Scientist: The target is a bacterial winged helix-turn-helix domain-containing protein, with this sequence: MDLTYMEYELLRYFIEHQGRVWSREQLLAKVWGYDYFGGARTVDVHVRRLRAKLGGERASWITTVRSVGYRFG

The starting antibody Fv, numbered sequentially along each chain, is: VH: QVQLQESGPGLVKPSETLSVTCTVSGGSITNLDNHWGWIRQPPGKGLEWIGSILLMNLAIYNPSLKSRVTISVDTSKNQFSLKLSSVTAADTAVYYCARINRFPLGPPGSDSTLAIDHWGQGTLVTVSS VL: DIQMTQSPSTLSASVGDSVTITCRASQSISSLLAWYQQKPGKAPKLLIYKASNLYSGVPSRFSGSGSGTEFTLTISSLQPDDFATYYCQQVYSFEYTFGQGTKLEIK

This is the structural model for those sequences.
Amino acid sequence: MDLTYMEYELLRYFIEHQGRVWSREQLLAKVWGYDYFGGARTVDVHVRRLRAKLGGERASWITTVRSVGYRFG
Amino acid sequence: QVQLQESGPGLVKPSETLSVTCTVSGGSITNLDNHWGWIRQPPGKGLEWIGSILLMNLAIYNPSLKSRVTISVDTSKNQFSLKLSSVTAADTAVYYCARINRFPLGPPGSDSTLAIDHWGQGTLVTVSS
Amino acid sequence: DIQMTQSPSTLSASVGDSVTITCRASQSISSLLAWYQQKPGKAPKLLIYKASNLYSGVPSRFSGSGSGTEFTLTISSLQPDDFATYYCQQVYSFEYTFGQGTKLEIK
């Protein structure tokens, strides 16, 4: 599994804040930083990659909250 | 502060399973910002990462060793262990356990990274009939 | 996987010299690189994290730089204690890889 550092940081942030719902913009600011130049789609790409790499039961722990963002657990 | 110590048999017969245990003192193995890995070094050669255990007990292994390697954690003893099956003479090496630490400590979005900041002293495992 | 190539493989220098060791990645790793020092019979020790940050207790004559695919470790005013083997490690991917090492020998 070629988990990348930013995928790890996103996962770590989710685990640290289990049960909280985060918008894409909030995750972008908190994980990539307020001065990151990329768009909120960066979060979606990393969640998709992270789910694919975790697989199975672990991937299901990252929940899409439709029209809002993401939650862990 | 944190110290790591490898233990296990120093001699293993070909085709058998190599086993090394790392005992961690001065810190908890369950810390969210610490991850635990194994590195080996054949005599006179370079460093080779074997595998690590990360968040959620996620084990990540060197693709070249993945079919033969298992890393496990015993939180009650503050230990983690390496098993490498079907060994040959090519598996003769010094085996190091390692702490992979997140730097600097703080909120995500900082200029943080991971690095091995503590190594065990290493234990030589020789594969010989 | 991400290949890390160090150059030179062996470097001879005298006490007081300044030397530079190069590490190249087969793809961009941002600044996610660490440097380690290893003396014979001893475990490696962390020198530099995230390409350019000195680990606690490391003398200021050590410095690191680079991003993307090319990185350098510079040791100014070599001391006897600095003759060792040096390894870089990428930490961009959790399938960690080390450079093959650079042996720094006394001339």

Colleague: All structures and binding effects here are model predictions, and experiments might show something different.

Scientist: What happens with VH R102I/VL Y92F?

Colleague: The pair is predicted to destabilize the complex severely, leaving no reliable pose. In the starting design, VH R102 in CDR-H3 forms a salt bridge with target E9, which isoleucine cannot do. VL Y92 in CDR-L3 rests against target T4 and shares a backbone hydrogen bond with Y5. Losing the charge seems more drastic than losing a hydroxyl, but this step cannot separate the two.

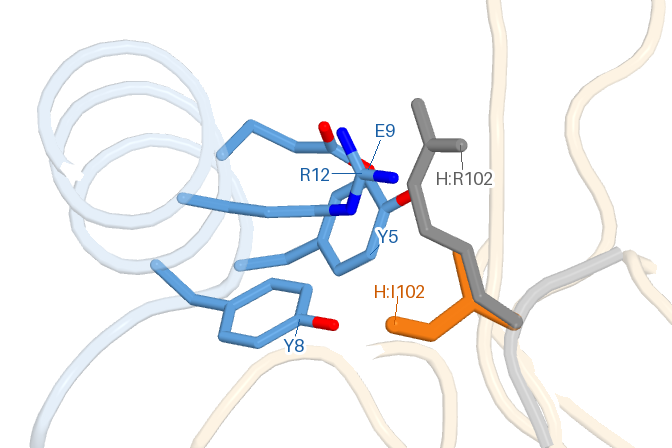
VH R102I overlaid on the earlier pose near target Y5, Y8, E9 and R12, with the old side chain gray, the new one orange and the target's residues blue. Dashes in these pictures mark polar contacts in a single prediction; a bond that most other predictions lack is treated as absent in the text.

Scientist: And VH L32W, in CDR-H1?

Colleague: Predicted affinity is far lower. The leucine lies against R12 and E16 on a target helix, while the tryptophan variant has no trustworthy placement. The big, rigid ring may not fit where a leucine does.

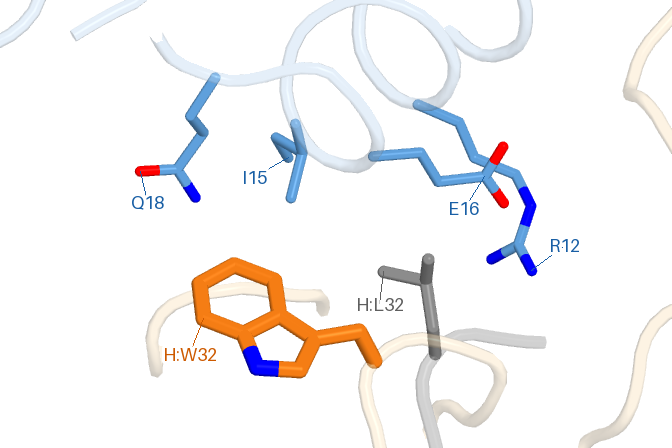
VH L32W with target R12, I15, E16 and Q18.

Scientist: How does VH L55R/VL S93T fare?

Colleague: It is predicted to diminish binding sharply, and the pose becomes uncertain. VH L55 in CDR-H2 nestles among target Y8, L11, R12 and I15, whereas VL S93 in CDR-L3 only grazes D2, L3 and T4. Arginine would bring a long, positive side chain into a largely hydrophobic patch beside target R12. That is a plausible cause, though the threonine may contribute.

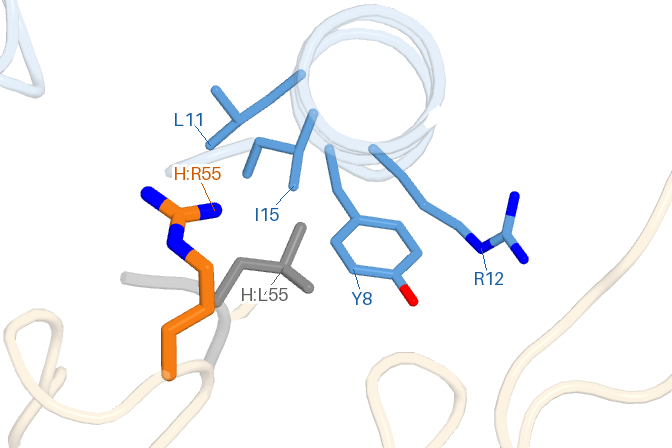
VH L55R overlaid on the earlier pose near target Y8, L11, R12 and I15.

Scientist: What about VH L114V on its own?

Colleague: That swap is predicted to destabilize the complex greatly. From CDR-H3, the leucine reaches target Y5 and Y8, and with valine no dependable pose emerges. Valine is also hydrophobic, but it is shorter and branches nearer the backbone, so reach and shape probably matter here.

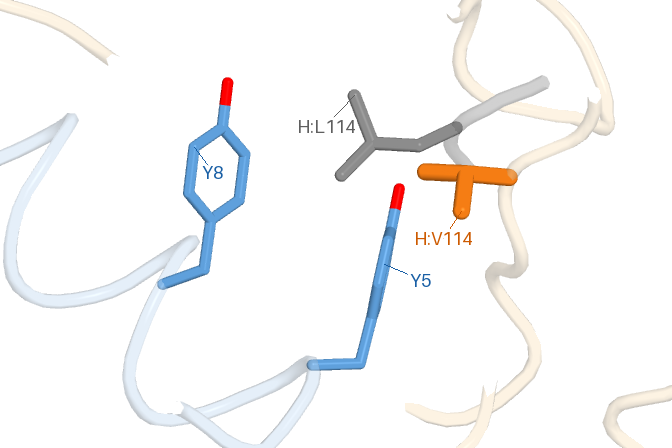
VH L114V with target Y5 and Y8.

Scientist: Next is VH S112Y/VL L32H.

Colleague: Predicted affinity is much lower. VH S112 in CDR-H3 hydrogen-bonds to target Y5, while the tyrosine lies against Y5 and E9 and bonds to E9. In CDR-L1, histidine keeps the leucine's contact with Y5. Some contacts appear elsewhere, but VH M56 loses target I15, W61 and F72. The added bulk may shift the antibody, costing more than the new contacts repay.

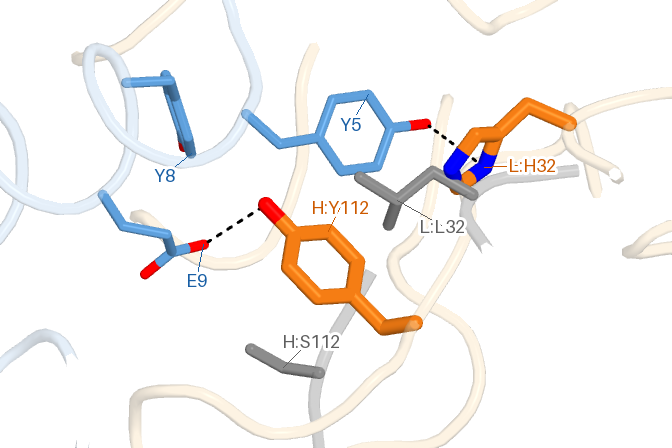
VH S112Y/VL L32H with target Y5, Y8 and E9.

Scientist: What does VL S93R do?

Colleague: It is predicted to boost binding, and it becomes the baseline. Where serine only brushes the target's N-terminal loop, arginine lies along D2 and T4 and forms a salt bridge with D2. VL F94 and E95 gain backbone hydrogen bonds to D2, and VH L54 meets target Y8. The charge pairing seems to outweigh the nearby positive target K53 and some losses, including the bond from VH N57 to target R58.

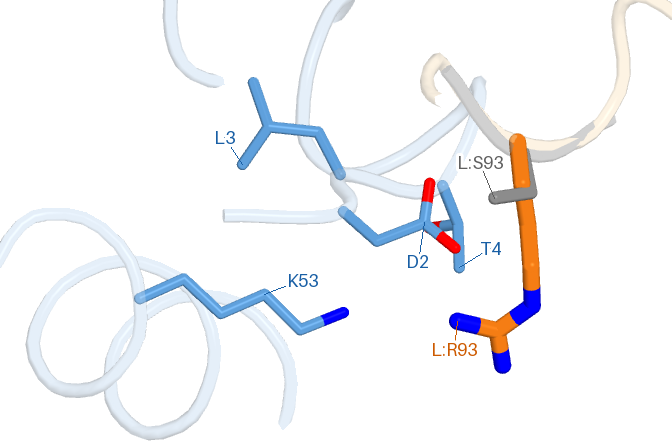
VL S93R with target D2, L3, T4 and K53.

Scientist: With that arginine in place, what about VH H35N?

Colleague: Predicted affinity is essentially unchanged, so the baseline stays. In CDR-H1, both histidine and asparagine touch target Y8 and hydrogen-bond to it. The smaller amide appears to do the ring's job equally well.

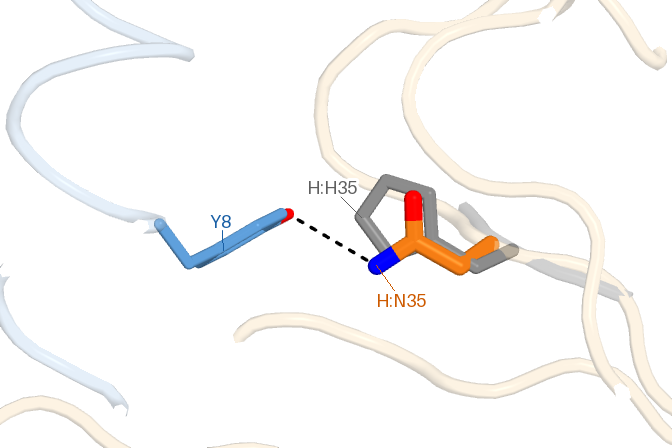
VH H35N with target Y8.

Scientist: And VH L55A/VL Y92I?

Colleague: Together they are predicted to diminish binding drastically, with no credible pose. Alanine removes most of the side chain that meets target Y8, L11, R12 and I15. Isoleucine puts a beta-branched residue where the VL backbone bonds to target Y5, and might disturb that geometry. Neither swap can be blamed individually.

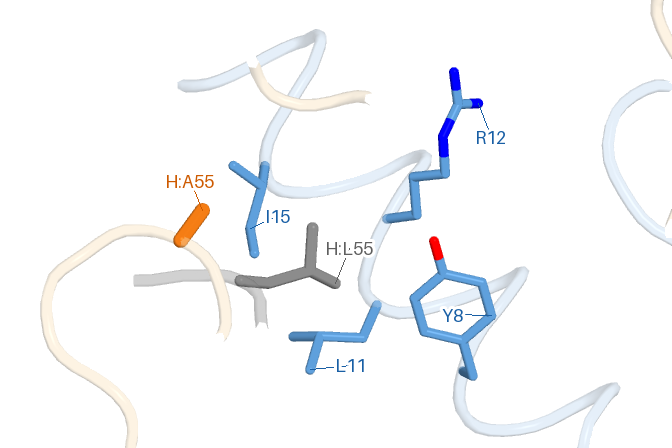
VH L55A with target Y8, L11, R12 and I15.

Scientist: How about VH L55V/S112K?

Colleague: The complex is predicted to be strongly destabilized, and its arrangement is unresolved. Valine shortens and reshapes the side chain facing the target helix. Lysine replaces a serine that, in this baseline, only skims target Y5 and E9. Both steps that enlarge VH 112 do poorly, which suggests limited room, but each includes another swap.

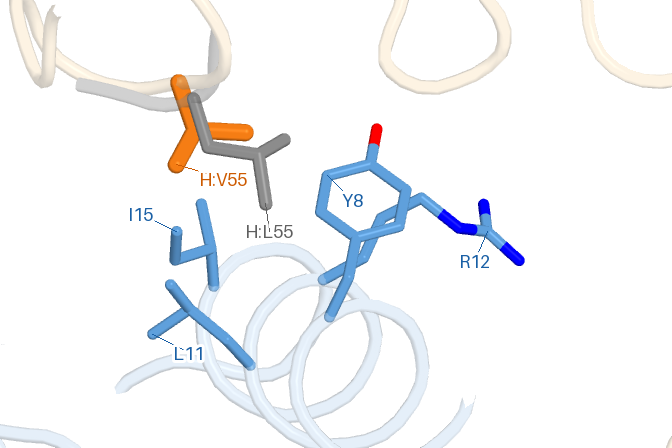
VH L55V with target Y8, L11, R12 and I15.

Scientist: What comes of VH H35N/S112G?

Colleague: Predicted affinity is higher, and both swaps enter the baseline. Asparagine preserves the interactions with target Y8, and glycine makes a backbone hydrogen bond to Y5, which serine only skims. VH L32 trades side-chain contact with target R12 for a backbone bond and reaches I15, while VH L58 replaces M56 against target W61. Since H35N alone is neutral, the gain probably comes from glycine, alone or in combination, perhaps by letting the loop settle closer.

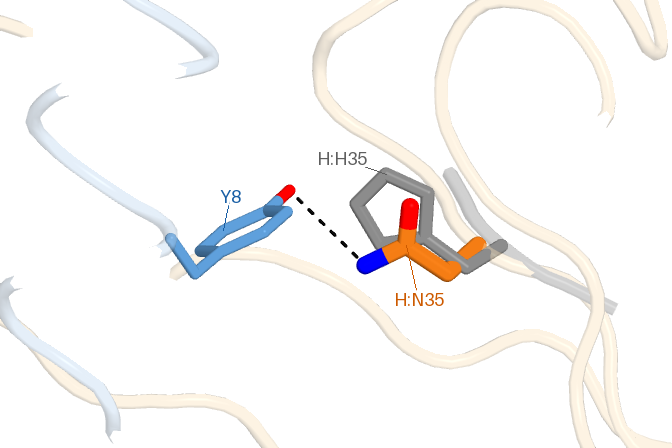
VH H35N with target Y8.

Scientist: Staying in CDR-H3, what about VH S110L/T113L?

Colleague: These are predicted to diminish binding a great deal. VH S110 touches target M6 and W32 and hydrogen-bonds to the backbone of V31 and W32, but leucine holds no lasting contact there. At VH 113, a backbone bond to target Y5 gives way to a glancing touch, and VH G109 loses its bond to Y5 too. The larger, nonpolar side chains seem to unseat a loop that relies on close hydrogen bonding.

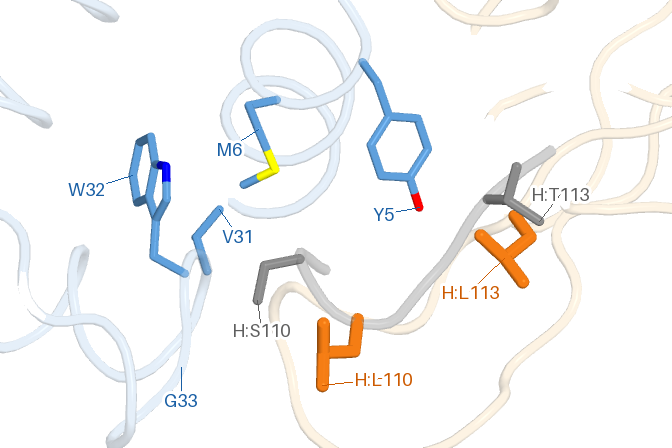
VH S110L/T113L with target Y5, M6, V31, W32 and G33.

Scientist: And VH M56L/VL V91K?

Colleague: Predicted affinity is lower. In this baseline VH 56, in CDR-H2, has no persistent target contact with either side chain, and VL 91, in CDR-L3, only brushes target Y5 either way. VH L58 does lose target W61, but the swapped residues' own contacts don't explain the drop.

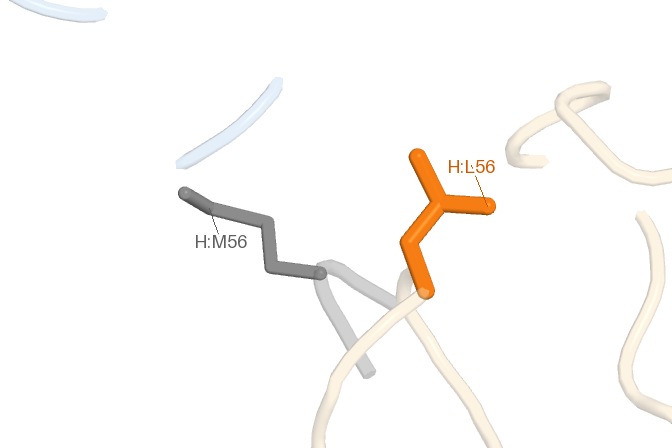
VH M56L with the old binder overlaid on the new pose and no target residue near enough to draw.

Scientist: What is the effect of VH R102K/VL E95S?

Colleague: They are predicted to destabilize the complex substantially. Lysine keeps the salt bridge with target E9 but loses arginine's contact with Y8 and R12. In CDR-L3, serine retains the backbone bond to target D2 and removes a like-charge pairing, yet no longer rests against it. CDR-H3 also loses contacts with target Y5, M6 and G33. Arginine's broad, flat end may matter along with its charge, though the serine could share the blame.

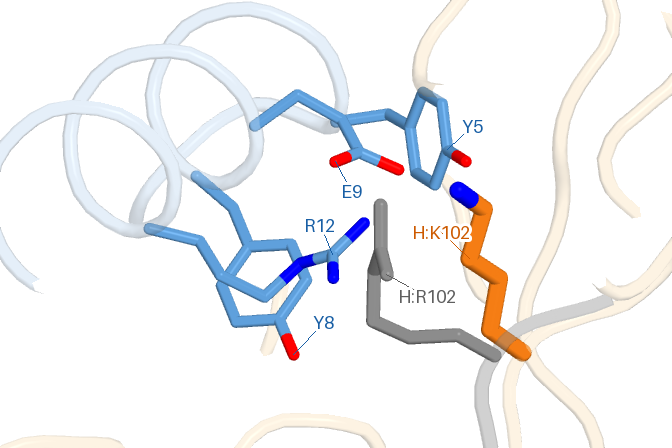
VH R102K with target Y5, Y8, E9 and R12.

Scientist: How does VH G109Y/VL E95K turn out?

Colleague: This pair is predicted to diminish binding. In CDR-H3, tyrosine keeps glycine's backbone bonds to target Y5 and V31 and adds contact with E9, Y13 and V31. Lysine keeps the bond and contact with target D2 while removing the like charge. Both look favorable locally, so the contacts don't account for the result.

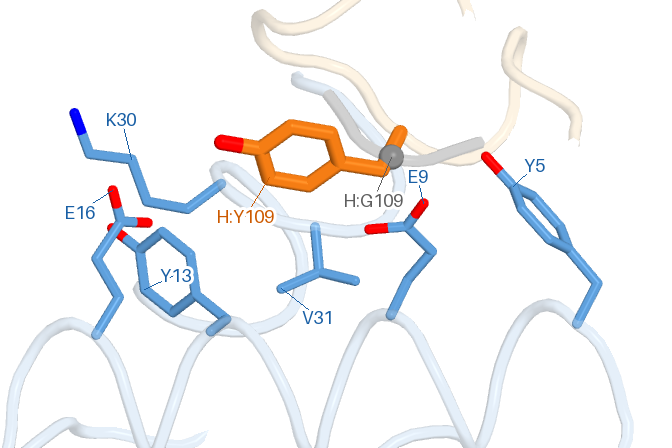
VH G109Y with target Y5, E9, Y13, E16, K30 and V31.

Scientist: And VH N31S?

Colleague: Predicted affinity is about the same, and the baseline keeps asparagine. Neither residue makes a stable target contact from this CDR-H1 position, which fits a neutral exchange of small polar side chains.

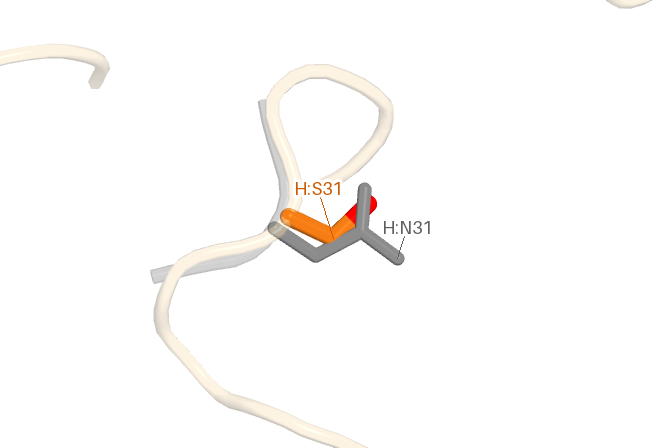
VH N31S, with no target residue near enough to draw.

Scientist: What about VH D33Q/N57R?

Colleague: The swaps are predicted to destabilize the complex. VH D33 in CDR-H1 has a salt bridge with target R12, while neutral glutamine makes no lasting contact. In CDR-H2, arginine reaches target I15 and W61, where asparagine only grazes R58. But the bond from VH L32 to target R12 disappears, as does the salt bridge from VL R93 to target D2. The new contacts probably fail to repay the lost charge pairs.

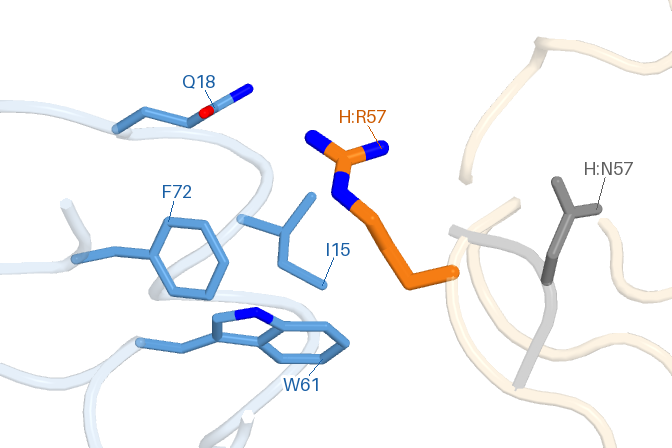
VH N57R with target I15, Q18, W61 and F72.

Scientist: Then VH R102D/G109T?

Colleague: Predicted affinity is far lower, with no convincing pose. Aspartate puts a negative charge where arginine pairs with target E9, so repulsion is likely. Threonine adds a branched side chain where the loop backbone bonds to target Y5 and V31, and that may hurt as well.

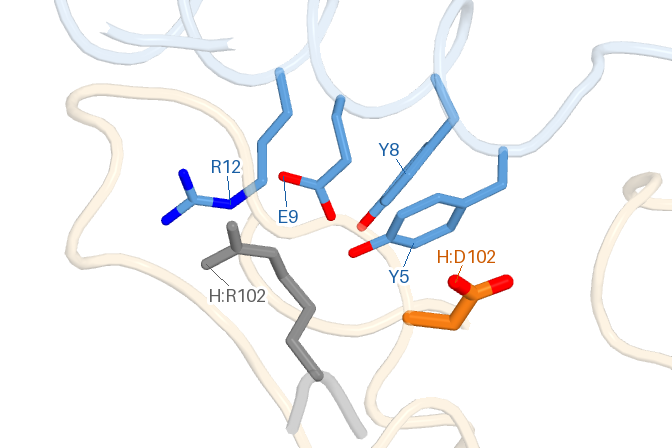
VH R102D overlaid on the earlier pose near target Y5, Y8, E9 and R12.

Scientist: What happens with VH L55A/G109A?

Colleague: The pair is predicted to stabilize the complex, and it becomes the baseline. VH A109 keeps the backbone bonds to target Y5 and V31 and adds contact with E9 and V31. VH A55 gives up leucine's contacts and only brushes target I15, while VH M56 regains W61. A methyl group may fill a small gap at 109, though neither swap is isolated. Leucine at 55 is evidently dispensable here, so the earlier L55A result may reflect VL Y92I or the different baseline.

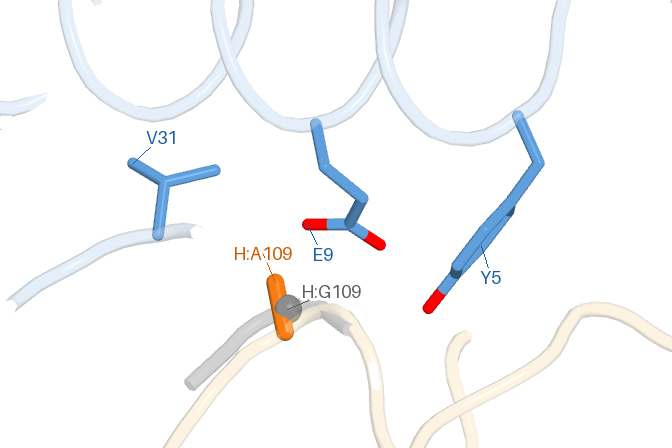
VH G109A with target Y5, E9 and V31.

Scientist: Which design is best overall?

Colleague: This last baseline, carrying VH H35N/L55A/G109A/S112G and VL S93R. Its predicted affinity is far higher than the starting design's, and its interface is modelled with confidence. Its sequence is: VH: QVQLQESGPGLVKPSETLSVTCTVSGGSITNLDNNWGWIRQPPGKGLEWIGSILAMNLAIYNPSLKSRVTISVDTSKNQFSLKLSSVTAADTAVYYCARINRFPLGPPASDGTLAIDHWGQGTLVTVSS VL: DIQMTQSPSTLSASVGDSVTITCRASQSISSLLAWYQQKPGKAPKLLIYKASNLYSGVPSRFSGSGSGTEFTLTISSLQPDDFATYYCQQVYRFEYTFGQGTKLEIK

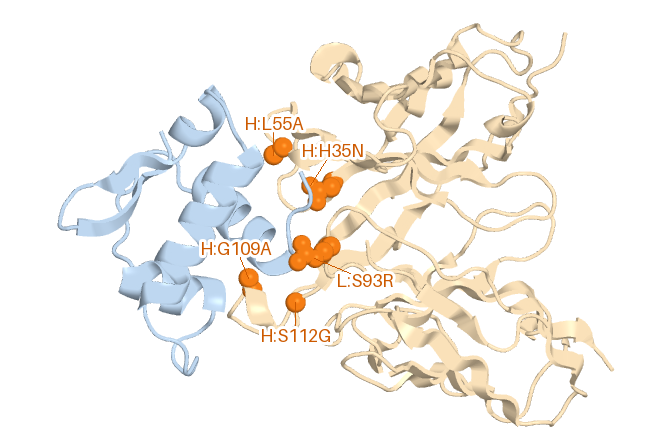
The whole final complex, with the target pale blue, the binder pale orange and side chains that differ from the start as orange spheres.

Scientist: So what does this target want from a binder?

Colleague: The predictions favor close contact with its Y5 to E16 helix, supported by the N-terminal loop and the V31 to G33 stretch. They favor matching its charges, with VL R93 at target D2, VH R102 at E9 and VH D33 at R12. Around target Y5 and Y8, they favor leucine at VH 114 and a hydrogen-bonding histidine or asparagine at VH 35.

In CDR-H3, small residues such as VH A109, S110, G112 and T113 are favored, apparently letting the backbone approach target Y5 and V31. VL Y92 and F94 add backbone bonds and aromatic contact around target L3 to Y5. Hydrophobic VH L32, M56, L58 and I60 together cover target M1, L3, I15, W61 and F72, while VH 55 can be as small as alanine.

The predictions argue against tryptophan at VH 32 and valine at VH 114. Less certainly, since the evidence comes from paired swaps, they disfavor replacing VH R102, neutralizing VH D33, changing VL Y92 or E95, and adding bulk to the CDR-H3 residues at 109, 110, 112 and 113 beyond those favored here.